# Side-chain changes in an antibody Fv against a DUF4352 protein

The target is a DUF4352 domain-containing protein from Micromonosporaceae.

Target sequence: MRGGDFEFTVNSVKCGLSKVGDEFLNVRAQGSYCQIIVTAKNVTRSAHLFNAGSTLTAQDGAGREYSPDGRAGMYGNEDAQGFLDQINPGNSVRAKVHFDVPKGTKLKSITFDAGLFTLAEDAVVTL

Starting Fv, numbered sequentially along its heavy (H:) and light (L:) chains: VH: QVQLVQSGAEVKKPGASVKVSCKASGYTDTFDFIHWVRQAPGQGLEWMGYIYLKKGITKYNEKFKGKATMTSDTSASTAYMELSSLRSDDTAVYYCARMALPSLAFGYWGQGTTVTVSS VL: DIVMTQSPSTLSASVGDRVTITCKASQSVSNYLAWYQQKPGKAPKLLISDASNLQSGVPSRFSGSGSGTEFTLTISSLQPDDFATYFCQQDKSNTWTFGQGTKLEIK

Computed backbone of the complex, before any changes:
């Protein structure tokens, strides 16, 4: 799926996680985490900044919308990969994106924001 | 006891560079990030970026790419920030800071390093 | 980018007053909102993390509330030591964005 400057692939979806990180440094969800692994590929001819924390939103079956948990993003990605990464043309970044959702929630879709001031449409991936 | 001690004030001419140091003590955890924050005279706070001390990995606020270079010496628990091609509007206090984990808020601050750029 | 807007920019008050400072985010930051106090010539001091978590050693007259896009810092009975500049900051998006500050001055 293409959203603006990037082509997105949802590689996996895993829900029901109570915490994110490793044995030394971790963060616990208020509800539970849904973890989405996404790949963002720069499909343009110039370098572009990618921040998974501001690009993705998730929707559940009840119409609720969630934004990524940046704390879980920092603890759950080695070297905070997928956050504030400049991606050169043709290159990709893989990120684990976490949504803190009520226990038992299933995500229905992921929206990849094409940007507020672009003519490009948002990309929606049905899960 | 976490402490961040920064190098002393610097007075520079336009076009020069400056390297500010930030030595962390009392806490040598494996997941330590040193953030840099700028405050121009009479202005608010601006996050510049961070360095992950263990691996030297940096993330920059895009505004400061090409101006700031962040490095580290992990064996000395010291972070550095170099500002290049200084201009008069680079005059500011530069702080280093550490997060108050598990929150990402800045719980520990260096005393600040004043960099003055004048003809 | 998430823009943080504080109001008022300047607040004049007397010792003993109850004061409230507001911080608005351009999009939801959940409860990932911090408040800092800064006195002239000194580094900022973290007062509150996660919107309402009072930091150790911070007097109980300070409190924080809010979630999503609107947050408040309240000082219930202003003391002479509280005249300073106050900043909010979000950390939801892994970009640490500060509000422009609120200067609290003696009336």
């Amino acid at each position: 799926m293409r959203g603006g400057d990037f082509e997105f692939t949802v590689n996996s979806v895993k829900c029901g996680l109570s915490k994110v990180g490793d044995e030394f440094l971790n963060v616990r969800a208020q509800g539970s985490y849904c973890q989405i692994i996404v790949t963002a590929k720069n499909v343009t001819r110039s370098a572009h900044l990618f921040n998974a924390g501001s690009t993705l939103t998730a929707q559940d079956g009840a119409g609720r919308e969630y934004s990524p948990d940046g704390r879980a993003g920092m603890y759950g990605n080695e070297d905070a990969q997928g956050f504030l990464d400049q991606i050169n043309p043709g290159n990709s970044v893989r990120a684990k994106v976490h949504f803190d959702v009520p226990k038992g929630t299933k995500l229905k879709s992921i929206t990849f924001d094409a940007g507020l001031f672009t003519l490009a449409e948002d990309a929606v991936v049905t899960l | 006891q976490v402490q961040l001690v920064q190098s002393g004030a610097e007075v520079k001419k336009p076009g020069a560079s400056v390297k500010v140091s930030c030595k962390a003590s009392g806490y040598t955890d494996t997941f330590d990030f040193i953030h840099w924050v700028r405050q121009a005279p009479g202005q608010g706070l601006e996050w510049m970026g961070y360095i992950y001390l263990k691996k030297g990995i940096t993330k920059y606020n895009e505004k400061f790419k090409g101006k700031a270079t962040m490095t580290s010496d992990t064996s000395a628990s010291t972070a550095y920030m170099e500002l290049s091609s200084l201009r008069s509007d680079d005059t500011a206090v530069y702080y280093c800071a550490r997060m108050a984990l598990p929150s990402l808020a800045f719980g520990y601050w260096g005393q600040g390093t004043t960099v003055t750029v004048s003809s | 980018d998430i823009v943080m807007t504080q109001s008022p920019s300047t607040l004049s008050a007397s010792v003993g007053d109850r004061v409230t400072i507001t911080c608005k985010a351009s999009q939801s930051v959940s409860n990932y909102l911090a408040w800092y106090q800064q006195k002239p010539g000194k580094a900022p001091k973290l007062l509150i993390s996660d919107a309402s978590n009072l930091q150790s050693g911070v007097p109980s007259r300070f409190s924080g509330s809010g979630s999503g896009t609107e947050f408040t810092l309240t000082i219930s009975s202003l003391q002479p030591d509280d005249f300073a500049t106050y900043f909010c900051q979000q950390d939801k998006s892994n970009t640490w964005t500060f509000g422009q500050g609120t200067k609290l001055e003696i009336k």

Every structure described here, and every gain or loss in binding, is a computational estimate rather than a measurement.

## The light chain beside target Asp69

The first candidate has asparagine in place of L:Tyr32 and valine in place of L:Lys92. The tyrosine hydrogen-bonds to target Asp69 and rests against it and Arg71; the lysine hydrogen-bonds to target Ser67 and the backbone of Pro68 and Gly70. Predicted affinity falls far below that of the start. No reliable binding pose emerges, so neither change can be singled out.

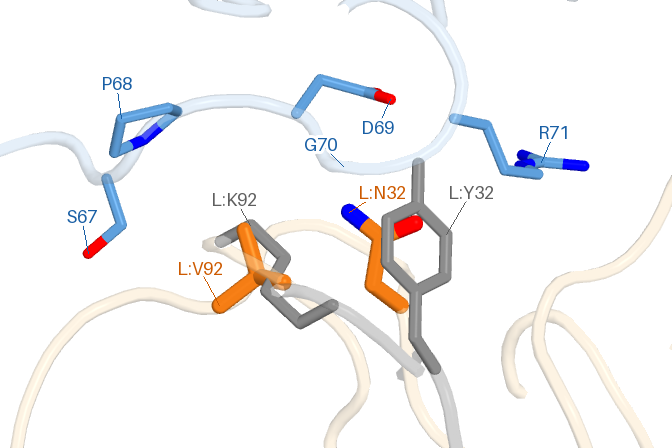
Valine in place of L:Lys92 and asparagine in place of L:Tyr32 near target Ser67 to Arg71, with old side chains gray, new ones orange and target residues blue. Throughout, dashed lines are the polar contacts of just the one model drawn; the text goes by what most predictions agree on, which may be fewer bonds.

## Around the target helix

Next comes tryptophan in place of H:Tyr50, which only grazes target Met74, Asp79 and Ala80. The change is predicted to leave the Fv binding more tightly, and it is kept. Tryptophan lies against Met74 and Ala80, while H:Lys59 gains hydrogen bonds to the target backbone at Ala80 and Phe83. The larger ring probably fills space that tyrosine leaves open.

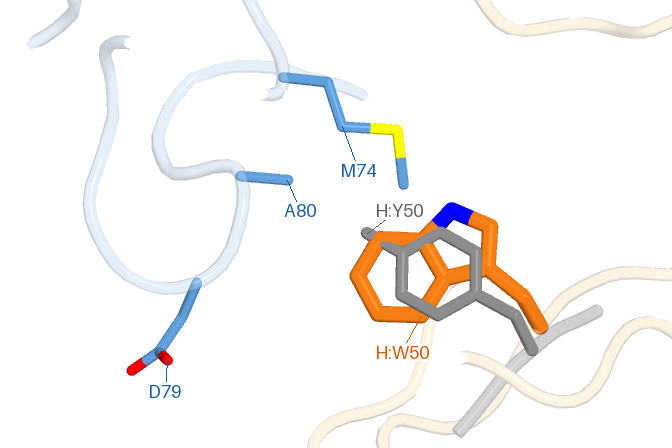
Tryptophan in place of H:Tyr50, with target Met74, Asp79 and Ala80.

Threonine in place of H:Phe33, which touches target Met74, is paired with glutamate in place of L:Asp91, which forms a salt bridge with target Arg71. In the model this candidate outperforms the best design so far, and both changes carry forward. Threonine makes no lasting target contact, and glutamate keeps the bridge. The longer acid may reach Arg71 more comfortably, but neither change is tested alone.

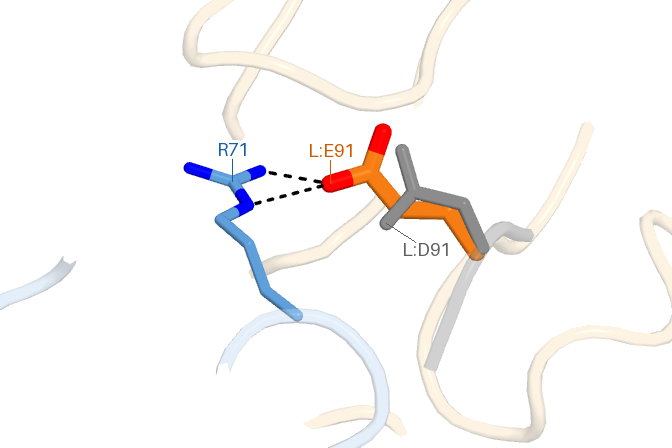
Glutamate in place of L:Asp91, with target Arg71.

Another candidate puts arginine in place of H:Ile57 and isoleucine in place of L:Lys92. H:Ile57 rests on target Asp79, while L:Lys92 now touches target Asp69 and hydrogen-bonds to Ser67 and Gly70. The variant is modelled as a much poorer binder than the best design so far, with no dependable pose. A β-branched residue at L:92 may disturb those bonds, although the arginine could equally be responsible.

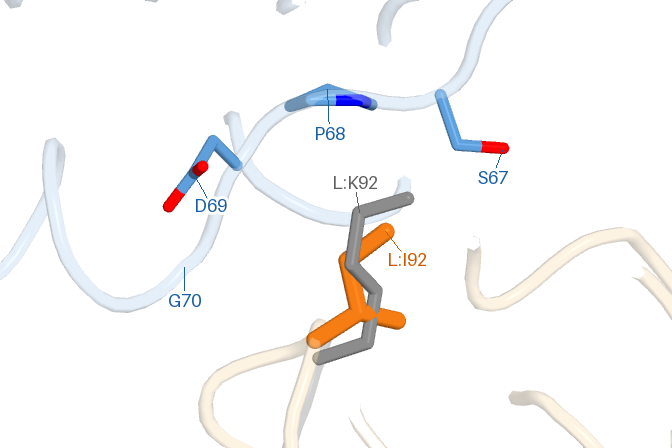
Isoleucine in place of L:Lys92, with target Ser67 to Gly70.

Proline is then tried in place of H:Leu104, a CDR-H3 residue lying across Arg71, Met74 and Tyr75 of the target helix. The computed effect on binding is strongly unfavorable, so leucine stays. The variant cannot be placed with confidence. Proline probably covers less of the helix and also constrains the loop's backbone.

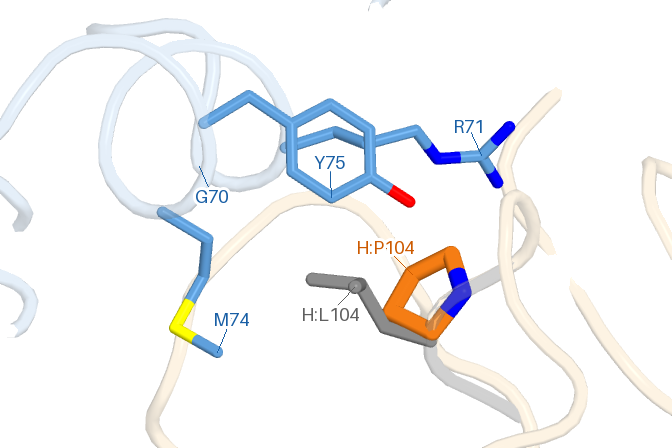
Proline in place of H:Leu104, overlaid on the earlier pose, with target Gly70, Arg71, Met74 and Tyr75.

## Light-chain partners of target Arg71

Asparagine in place of L:Tyr32 now appears alone, at the position that contacts target Asp69 and Arg71. Predicted binding trails that of the best design so far. Asparagine only brushes Arg71, and contacts shift elsewhere, including loss of the salt bridge from H:Lys55 to target Glu78. The amide seems too short to replace the ring and its hydroxyl, and tyrosine is retained.

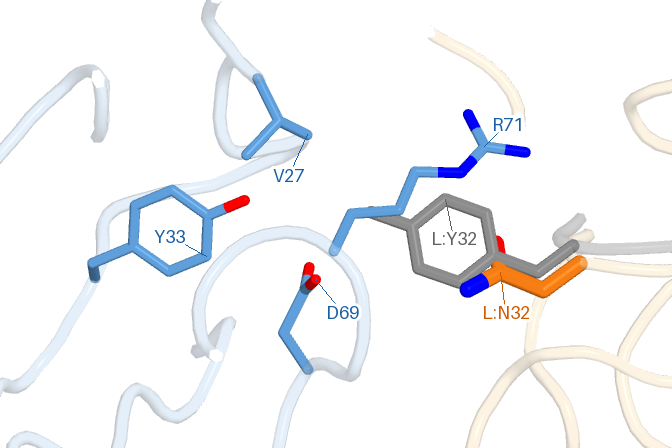
Asparagine in place of L:Tyr32, with target Val27, Tyr33, Asp69 and Arg71.

The next change is asparagine in place of L:Asp50, the other acid that pairs with target Arg71. Computed affinity falls relative to the best design so far, so aspartate remains. Asparagine hardly contacts Arg71, and the links from H:Lys55 to target Glu78 and from L:Asn31 to target Gln30 disappear. Because the two side chains are similar in size, the missing charge is the likely cause.

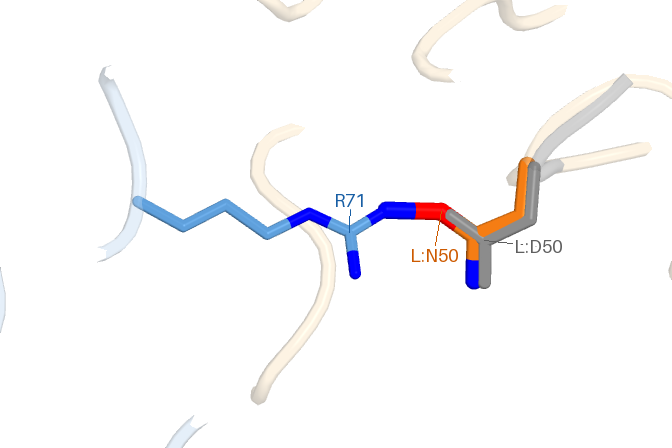
Asparagine in place of L:Asp50, with target Arg71.

## Target Met74 and the following loop

Glutamine in place of H:Trp50 alters the residue that covers target Met74 and Ala80. This is expected to leave the Fv binding far less tightly than the best design so far. No convincing pose is found. Taken with the tyrosine comparison, the result suggests that this site suits a broad, largely nonpolar ring.

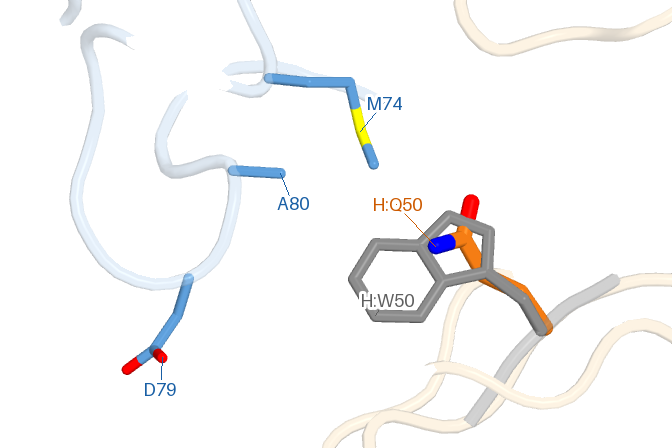
Glutamine in place of H:Trp50, overlaid on the earlier pose, with target Met74, Asp79 and Ala80.

Aspartate in place of H:Leu104 returns to the contact with target Arg71, Met74 and Tyr75. The candidate is predicted to underperform the best design so far by a wide margin, and its pose is uncertain. Although Arg71 is nearby, burying a short, charged side chain beside Met74 and Tyr75 probably costs more than an ion pair could repay.

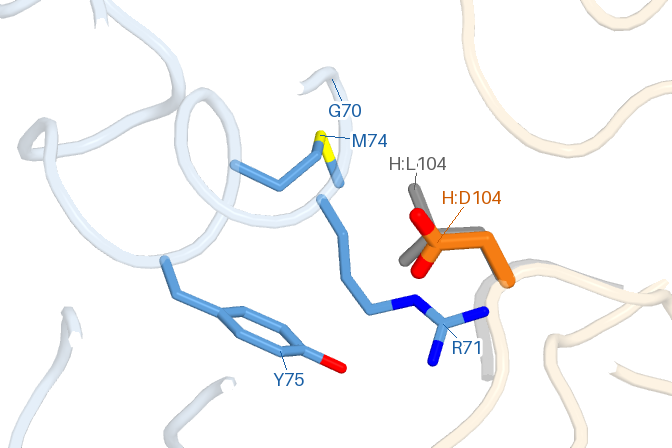
Aspartate in place of H:Leu104, overlaid on the earlier pose, with target Gly70, Arg71, Met74 and Tyr75.

Methionine in place of H:Lys59 comes with aspartate in place of L:Asn94. The lysine hydrogen-bonds to the target backbone at Asp79, Ala80 and Phe83, touches Leu84 and forms a salt bridge with Asp85; the asparagine bonds to the backbone of target Gly70. In the calculation, this variant behaves as a severely compromised binder and is set aside. There is no trustworthy pose, but methionine cannot supply lysine's charge or hydrogen-bond donors, which may explain part of the loss. The aspartate may also contribute.

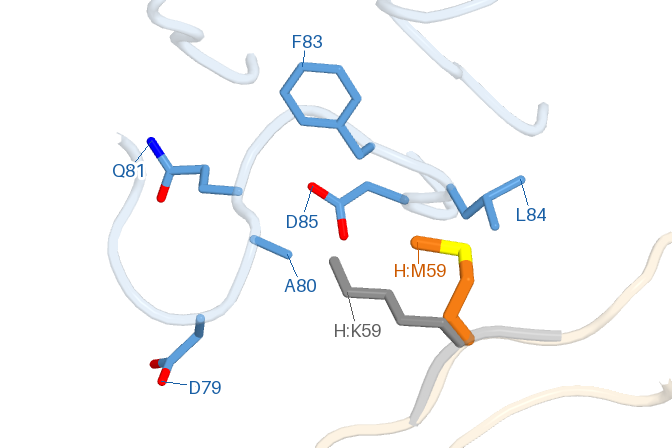
Methionine in place of H:Lys59, overlaid on the earlier pose, with target Asp79, Ala80, Phe83, Leu84 and Asp85.

Glutamine in place of H:Lys59 alters the same network, this time alongside isoleucine in place of L:Lys92, the partner of target Ser67, Asp69 and Gly70. The predicted effect is highly unfavorable, and both lysines stay. The Fv shifts on the target: glutamine bonds to target Asn51 instead of the loop, and isoleucine keeps only the backbone bond to Gly70. Lost polar contacts at either position could account for the movement.

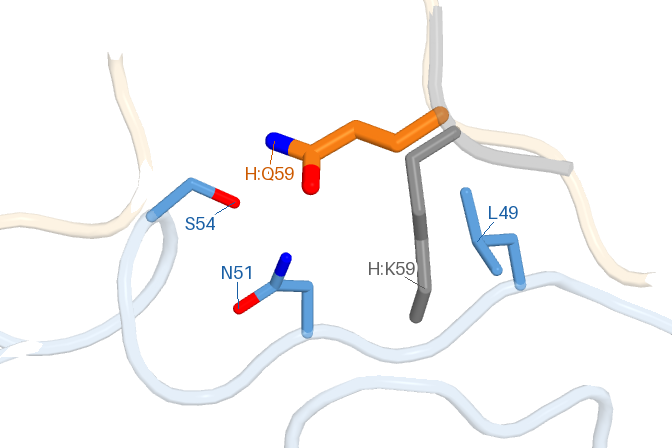
Glutamine in place of H:Lys59, with the earlier binder overlaid on the new pose near target Leu49, Asn51 and Ser54.

## The helix and its surrounding loops

Proline in place of L:Tyr32 again replaces the ring beside target Asp69 and Arg71. Modelled binding lags far behind that of the best design so far, and no clear pose results. Like asparagine, proline lacks tyrosine's reach, and it may distort CDR-L1 as well.

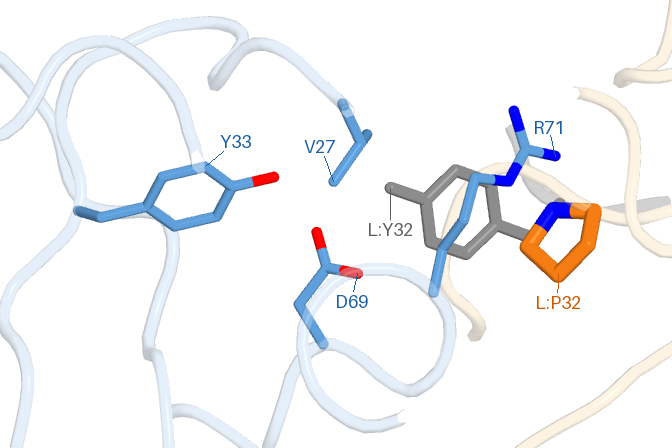
Proline in place of L:Tyr32, overlaid on the earlier pose, with target Val27, Tyr33, Asp69 and Arg71.

The following candidate has isoleucine in place of both H:Leu101 and L:Thr95. The leucine contacts target Leu25 and Tyr75, while the threonine at this stage just skims target Asn51. Predicted affinity rises above that of the best design so far, and both changes are adopted. H:Ile101 keeps only the Leu25 contact, and L:Ile95 settles against target Leu84. That nonpolar contact is a plausible source of the gain, though the two effects cannot be separated.

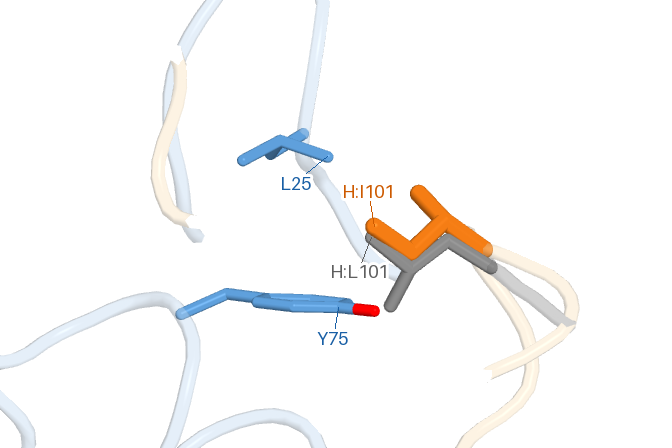
Isoleucine in place of H:Leu101, with target Leu25 and Tyr75.

Isoleucine in place of H:Phe31, which touches target Leu25 and Met74, is combined with histidine in place of H:Leu104, which spans target Arg71, Met74 and Tyr75. The pair is predicted to leave binding much weaker than in the best design so far. In a shifted pose, H:Ile31 keeps both contacts and adds Tyr75, but histidine scarcely reaches Arg71. H:Met99 and H:Pro102 also lose their hold on the helix. The more polar histidine is the likelier cause, in keeping with the other H:104 variants.

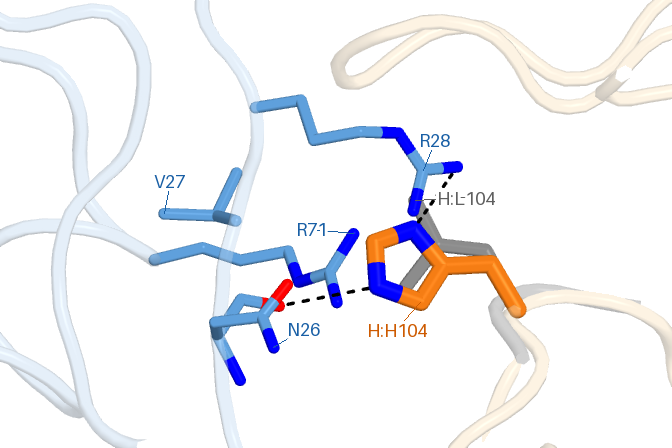
Histidine in place of H:Leu104, with the earlier binder overlaid on the new pose near target Asn26, Val27, Arg28 and Arg71.

Methionine is tried in place of L:Asn94, which hydrogen-bonds to the backbone of target Gly70 and touches Phe83. This candidate outperforms the best design so far in predicted binding and is kept. Methionine nestles against target Gly73, Met74 and Phe83. Elsewhere, H:Leu104 gains contact with target Gly70, L:Tyr32 packs less against Asp69, and L:Lys92 loses its bond to Ser67. The added nonpolar burial probably outweighs the lost hydrogen bonds.

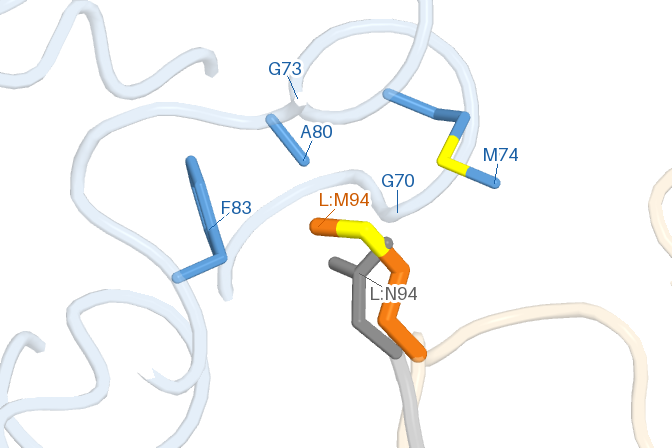
Methionine in place of L:Asn94, with target Gly70, Gly73, Met74, Ala80 and Phe83.

## The whole interface

The best design overall carries H:Thr33, H:Trp50, H:Ile101, L:Glu91, L:Met94 and L:Ile95. Its interface is modelled with confidence, and it is predicted to bind far better than the start.

Final sequence: VH: QVQLVQSGAEVKKPGASVKVSCKASGYTDTFDTIHWVRQAPGQGLEWMGWIYLKKGITKYNEKFKGKATMTSDTSASTAYMELSSLRSDDTAVYYCARMAIPSLAFGYWGQGTTVTVSS VL: DIVMTQSPSTLSASVGDRVTITCKASQSVSNYLAWYQQKPGKAPKLLISDASNLQSGVPSRFSGSGSGTEFTLTISSLQPDDFATYFCQQEKSMIWTFGQGTKLEIK

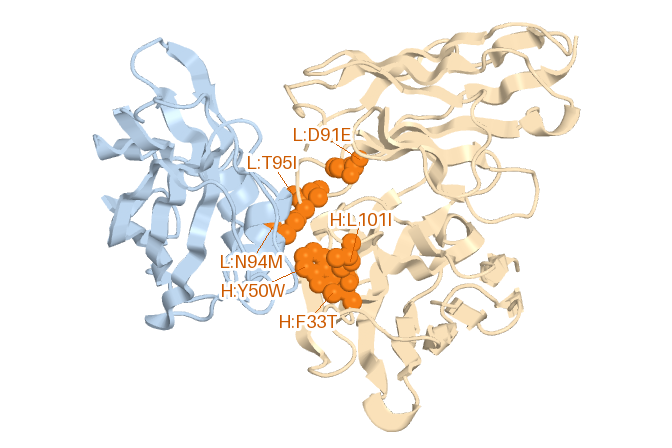
The final complex, with the target pale blue, the binder pale orange and side chains that differ from the start as orange spheres.

The predictions favor nonpolar cover around target Met74: tryptophan at H:50, leucine at H:104 and methionine at L:94. Around target Arg71 they favor acids at L:50 and L:91, with L:Tyr32 lying against the arginine and bonding to Asp69. Paired changes give less direct support for lysine at H:59, facing the target loop from Asp79 to Asp85, lysine at L:92 beside Gly70, and isoleucines at H:101 and L:95 against Leu25 and Leu84.

The same predictions argue against neutralizing L:Asp50, shrinking the rings at H:50 or L:32, and putting proline or a polar side chain at H:104. Every candidate that replaces H:Lys59 or L:Lys92 also fares much worse in the model, though always in company with a second change.